The target was a cyclophilin TM1367-like domain-containing protein from Euryarchaeota.

Target sequence: MRRRRRSPSGGGSRSGAARVATEAAENVVSITLDEAAAPRSVTIFREVTGLKHHAVGKMPLVFRFEDVSLFKPKIGKGVGIIPENTPTGEVPAFTLAMTNDSRRGAGMVGIRETPNAEFGPTAEPLTGTNVIGKVLDAGSLAKMREGTTVYVREVK

Starting minibinder sequence: MKFNLDEIQKVELEGGYYIEIEQVEEDIVLLRLYDSDGKQIVSIKYNLEKLLKGYDDEDEQEDIIMHLFKLAINLLKQYVKKYEKRKKQ

Computed backbone of the complex, before any changes:
Amino acid sequence: MRRRRRSPSGGGSRSGAARVATEAAENVVSITLDEAAAPRSVTIFREVTGLKHHAVGKMPLVFRFEDVSLFKPKIGKGVGIIPENTPTGEVPAFTLAMTNDSRRGAGMVGIRETPNAEFGPTAEPLTGTNVIGKVLDAGSLAKMREGTTVYVREVK
Amino acid sequence: MKFNLDEIQKVELEGGYYIEIEQVEEDIVLLRLYDSDGKQIVSIKYNLEKLLKGYDDEDEQEDIIMHLFKLAINLLKQYVKKYEKRKKQ
């Protein structure tokens, strides 16, 4: 009988570490980042998710509704995200975007699974939307649950 | 953090649709979308305890909650458009 559920290994066993790595990989989304089009926003995104210093970053999935997933990486007080690479028309499915509001609460990250001509993936109007990249693996996105930490791998 | 919404908040939309925002438990807020006849179409539920996990600054918590309300209202406006299309076929 196979036991695939978590193992509360306290010993730092290699098999315990391998199991944790496998579970983290199942909750991983692969992305590209458009540094050329959105250099400031991409820099902030890498900093707040940890991609600046690690192969895999992370951000909490805070809300899902219909085809929209919203993430709130922790951005320091007073950090401003100015408009950058804002869309001028329909935003394609699986666009990765960040809000561009200088007020507190800015920096919400969003992904939408369908195209939208009125709102960005963060549910802000197009003018409040900084396009920073795209999601490569739709299947992984569909499996994520609200309230969990989602891991992010940048594909260069 | 204690968030208290003493009254149901009502947000009017185009076409006679409206949203009611109600705190139904200490940490649970519902945003319910209604049509012009008062029929509930869909709802959004926020668990504030889960959404604010890891945030200990009260001003930051309030900013996050207000931003989440704004986003939910936008999502429900988008939902109305989809709902209207399905009704008209």

All complexes were modelled, and every binding outcome was predicted from them rather than measured.

## Step 1: Positions 42 and 78

The binder received V to W at position 42, in strand 4, and Q to W at position 78, in helix 2. V42 had touched target F65, while Q78 had hydrogen-bonded to target R112 and rested on F119. Carrying both replacements, the modelled complex appeared far less stable than that of the parent, the best design so far. W42 still met target F65, but binder L76 no longer did, and W78 lost the hydrogen bond. Either bulky ring may have disturbed the fit.

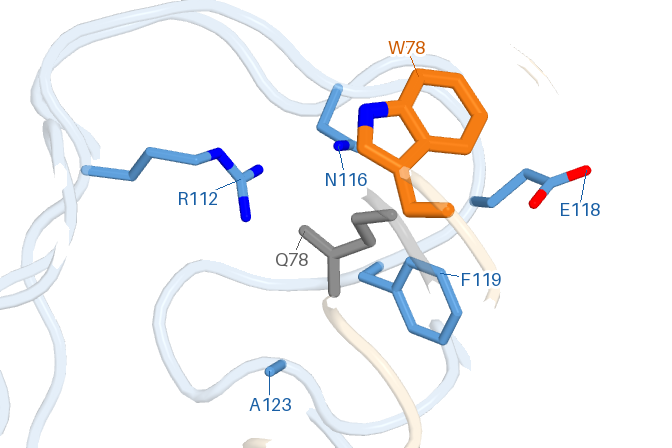
Q to W at position 78 (old side chain gray, new orange), with target R112, N116 and F119 in blue. Only one of the repeated predictions is pictured each time, with dashes for its possible hydrogen bonds; some don't hold up in repeat predictions, and the text doesn't count them.

## Step 2: Positions 59 and 71

In helix 2, D to N at position 59 accompanied L to K at position 71. D59 had lacked a steady partner, whereas L71 had touched target M108, A123 and E124. This sequence was predicted to bind more loosely. N59 stayed free, and K71 formed a salt bridge with target E124 while binder K70 lost its own. Placing a charge in a partly nonpolar site was the likely cost.

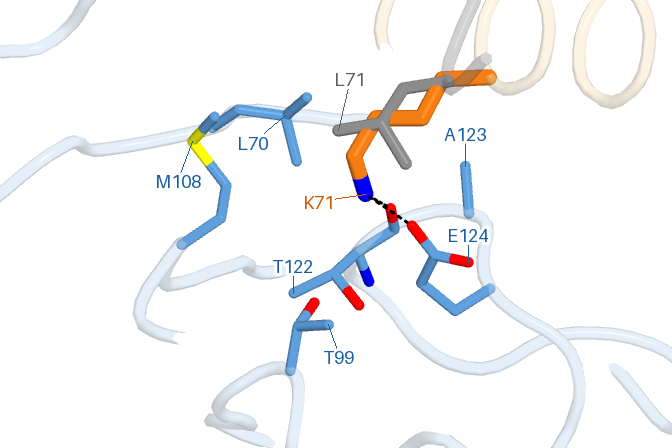
L to K at position 71, with target M108, T122, A123 and E124.

## Step 3: Position 45

K to R at position 45 changed a strand 4 residue that only grazed target F63. In predicted binding, the variant matched the parent. Arginine was equally peripheral and kept the charge, which probably explained the tolerance.

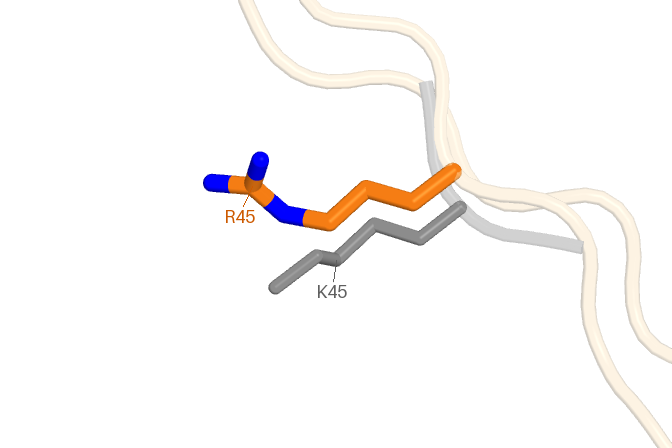
K to R at position 45, with no target residue close enough to draw.

## Step 4: Position 74

N to S at position 74 shortened a helix 2 residue that touched target F119 and A123 and hydrogen-bonded to the latter's backbone. The binder was expected to bind as avidly as the parent. Serine kept the bond but not the contact with target F119, suggesting that this contact was dispensable.

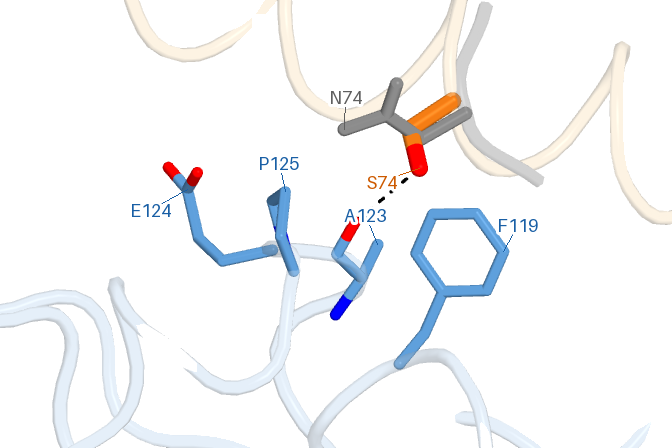
N to S at position 74, with target F119 and A123.

## Step 5: Glutamate at 59

D to E at position 59 lengthened an acid with no steady target contact. In terms of predicted binding, this was neither a gain nor a loss. Binder E60 now met target R104, but E59 remained free and presumably contributed little.

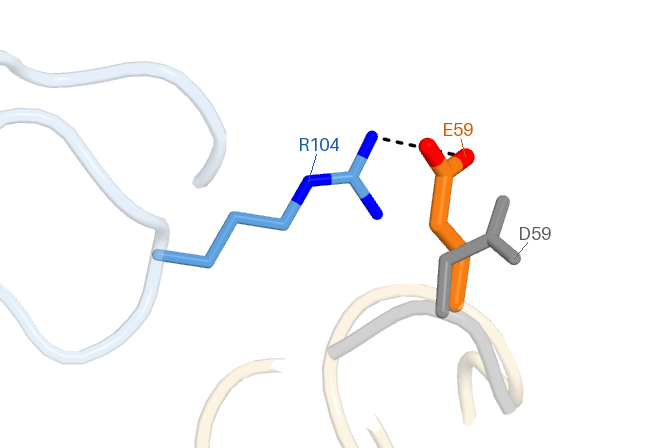
D to E at position 59, with target R104.

## Step 6: Leucine at 59

D to L at position 59 made the same unengaged site nonpolar. The modelled complex appeared as stable as the parent's. Leucine merely brushed target R104, so the position seemed too peripheral for its charge to matter.

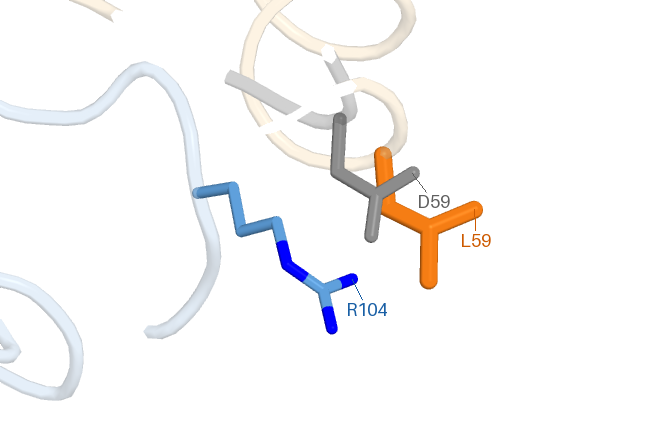
D to L at position 59, with target R104.

## Step 7: Position 50

K to I at position 50 replaced a helix 1 lysine that had no lasting target contact. The sequence was predicted to bind far more tightly and became the parent. I50 lay against target V62, E146 and G147, and farther away binder I64 gained contact with target K72. The branched hydrocarbon probably buried a surface that the flexible, charged lysine had left uncovered.

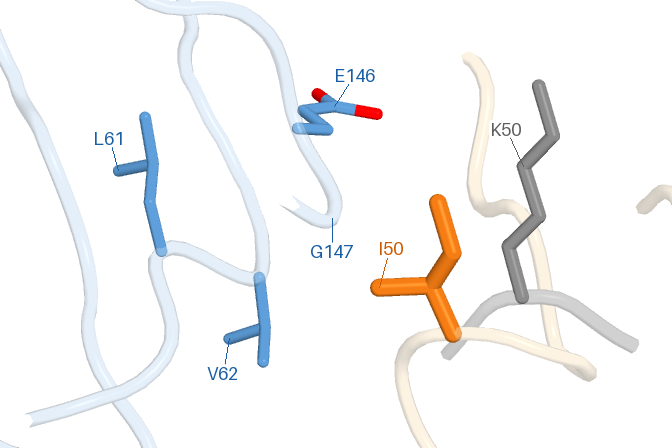
K to I at position 50, with target L61, V62, E146 and G147.

## Step 8: Positions 50 and 71

I to K at position 50 was combined with L to V at position 71. I50 had covered the patch around target V62, and L71 had touched target A123 and E124. The pair underperformed the parent in predicted binding. K50 made no steady contact, and V71 reached only target A123. Losing the isoleucine probably accounted for the decline, leaving the effect of valine uncertain.

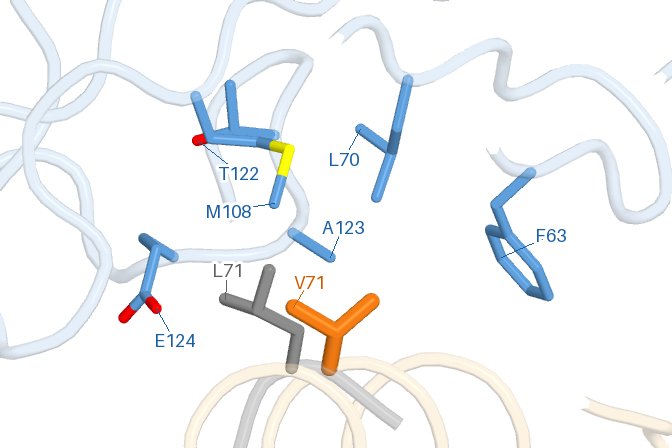
L to V at position 71, with target L70, M108, A123 and E124.

## Step 9: Positions 46 and 72

Y to Q at position 46, in strand 4, came with A to Q at position 72, in helix 2. Y46 had rested on target F63, while A72 had no steady partner. This binder was expected to bind more avidly than the parent and succeeded it. Q46 hydrogen-bonded to the backbone of target V62, Q72 took over contact with target F63, and binder L68 met target M108. The pair may have added a polar bond while keeping the ring covered, although neither replacement was tested alone.

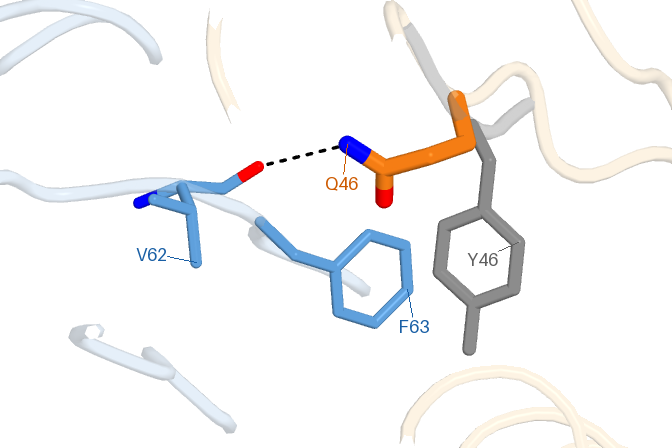
Y to Q at position 46, with target V62 and F63.

## Step 10: Positions 64 and 67

Helix 2 received I to E at position 64 and H to N at position 67. I64 had touched target K72 and A106. H67 had lain against target T99, D101 and R103, hydrogen-bonding to E124 and the A106 backbone. For predicted binding, this was a setback. E64 formed a salt bridge with target K72 and N67 bonded to the backbone of target G105, which apparently did not repay the lost interactions.

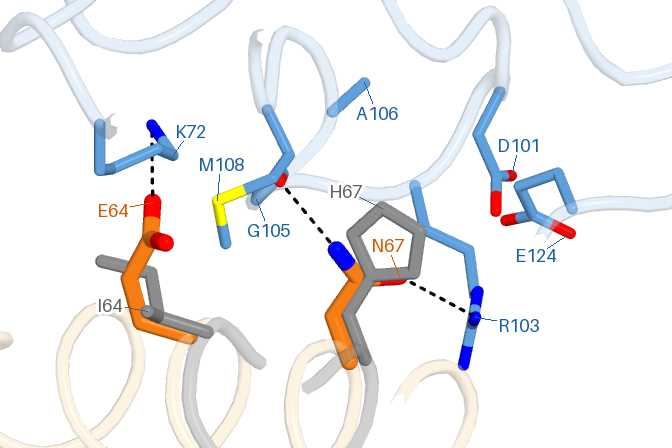
I to E at position 64 and H to N at position 67, with target K72, G105, A106 and E124.

## Step 11: Position 43

S to V at position 43 altered a strand 4 residue without a steady target partner. With valine, the modelled complex appeared as stable as before. V43 also stayed clear of the target, the likely reason it made no difference.

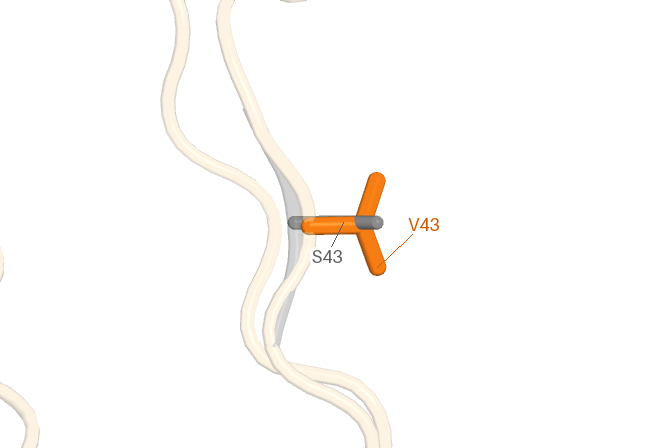
S to V at position 43, with no target residue near enough to show.

## Step 12: Position 72

Q to W at position 72 enlarged a side chain resting on target F63. The sequence was predicted to bind more loosely. W72 kept that contact, but binder H67 lost its packing against target A106, as did binder L68 against target M108. The large ring may have shifted helix 2.

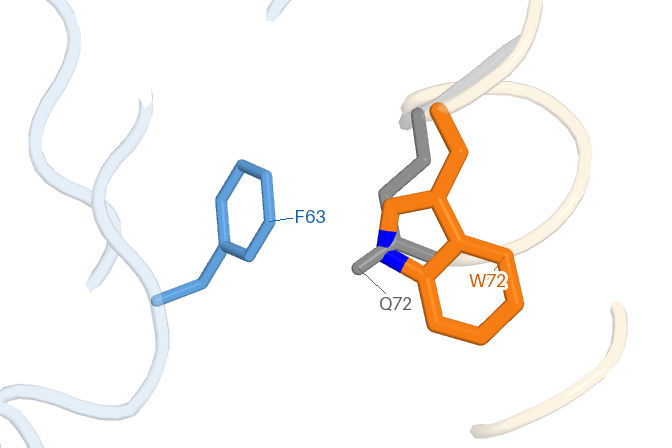
Q to W at position 72, with target F63.

## Step 13: Positions 40 and 43

Q to E at position 40, in a loop, joined S to V at position 43; neither original residue had steadily engaged the target. The pair equalled the parent in computed binding. Both new side chains remained outside the interface, where their chemistry presumably mattered little.

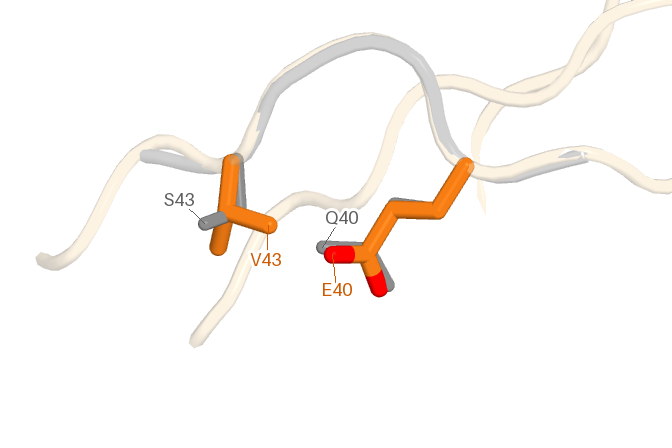
Q to E at position 40 and S to V at position 43, with no target residue in drawing range.

## Step 14: Position 79

Y to F at position 79 removed the hydroxyl from a helix 2 ring lying against target F65 and E66. The binder was expected to bind as avidly as the parent. Phenylalanine preserved both contacts, implying that the ring sufficed.

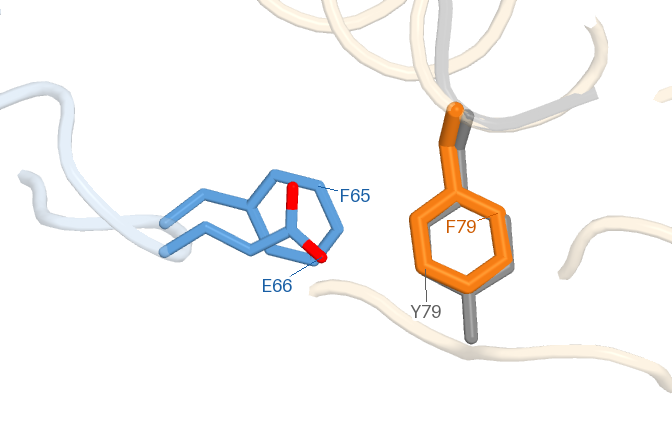
Y to F at position 79, with target F65 and E66.

## Step 15: Positions 67 and 72

H to Y at position 67 was paired with Q to I at position 72. H67 had sat among target T99, D101, R103, A106 and E124, and Q72 against target F63. Predicted binding neither improved nor declined. Y67 occupied much the same site and kept the hydrogen bond to target E124, while I72 still met target F63. Each seemed to fill its predecessor's role, though offsetting effects could not be excluded.

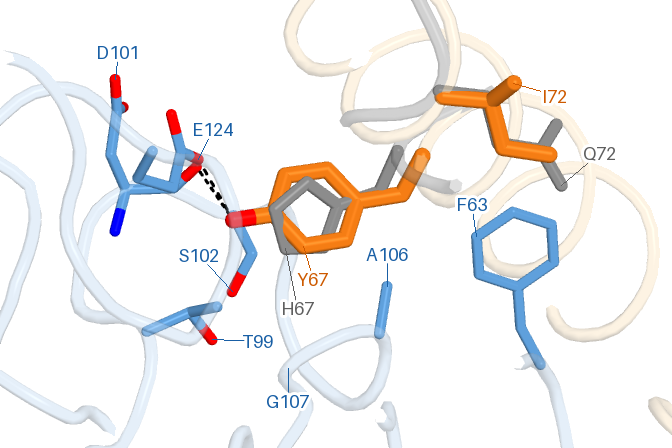
H to Y at position 67 and Q to I at position 72, with target F63, D101, A106 and E124.

## Step 16: Position 78

Q to V at position 78 replaced a residue that hydrogen-bonded to target R112 and N116 and touched F119. The modelled complex appeared as stable as the parent's. Valine retained only the contact with target F119, and binder K82 gained a salt bridge to target D67. The hydrogen bonds therefore seemed dispensable or readily compensated.

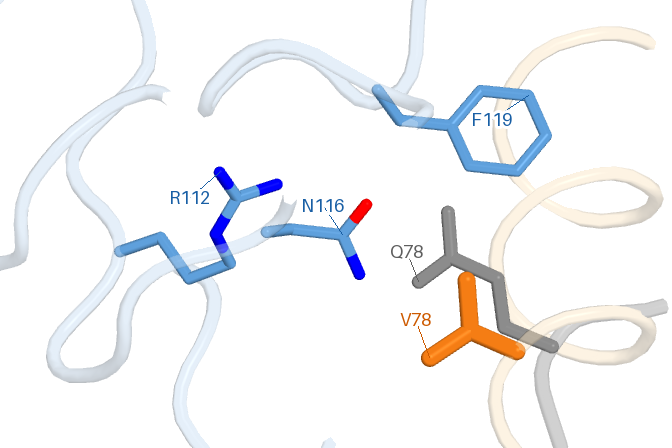
Q to V at position 78, with target R112, N116 and F119.

## Step 17: Positions 57 and 71

D to P at position 57, in a loop, accompanied L to W at position 71. D57 had formed a salt bridge with target K77, and L71 had touched target L70, A123 and E124. The sequence was predicted to bind far more loosely. W71 found new partners, including target G105 and M108, but the salt bridge vanished and binder G54 and Y55 lost their hold on target K74. Proline may have distorted the loop, or tryptophan may have crowded its site.

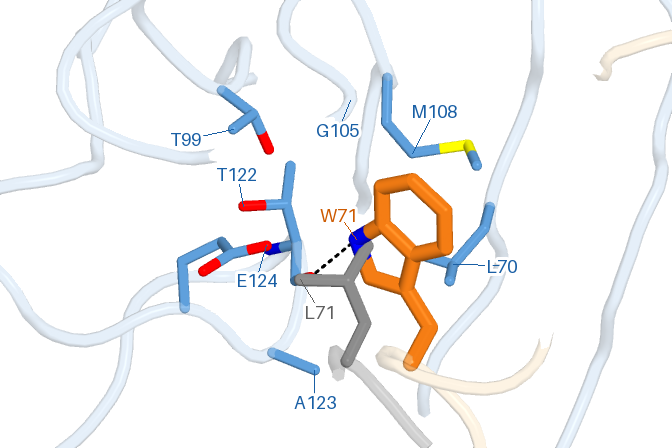
L to W at position 71, with target L70, G105, M108, T122 and E124.

## The resulting design

The best design came from step 9 and carried K to I at position 50, Y to Q at position 46 and A to Q at position 72. It was predicted to bind far better than the start, with a confidently modelled interface.

Final sequence: MKFNLDEIQKVELEGGYYIEIEQVEEDIVLLRLYDSDGKQIVSIKQNLEILLKGYDDEDEQEDIIMHLFKLQINLLKQYVKKYEKRKKQ

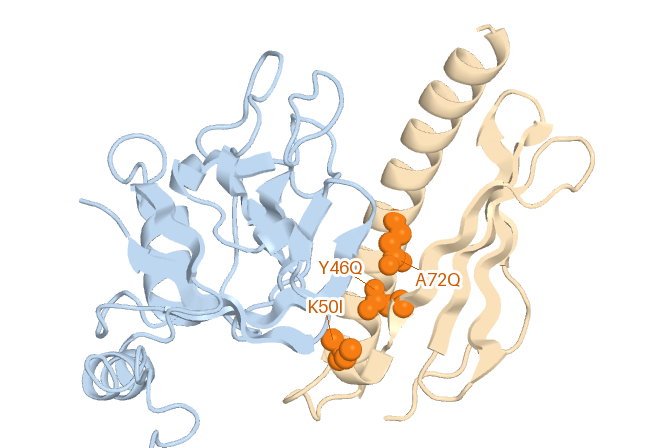
The final complex, with the target pale blue, the binder pale orange and the changed side chains as orange spheres.

The predictions favored a binder that covered the target's nonpolar strand residues V62, F63 and F65. The clearest gain came from a branched hydrophobic residue at binder position 50, followed by the glutamine pair at 46 and 72. Aliphatic residues at 42, 44, 51, 68 and 75 and an aromatic ring at 79 completed this surface. Elsewhere on the binder, the favored designs kept isoleucine at 64, a hydrogen-bonding ring at 67, leucine at 71 and an acid at 57, although these preferences rested on paired replacements. Binder positions 40, 43, 45 and 59 tolerated change, and 74 and 78 accepted smaller residues.

The predictions argued against tryptophan at 72 and, less separably, against tryptophan at 42, 71 or 78, charge at 64 or 71, asparagine at 67 and proline at 57. Overall, they favored covering unused hydrophobic surface over adding large rings where the binder already fitted.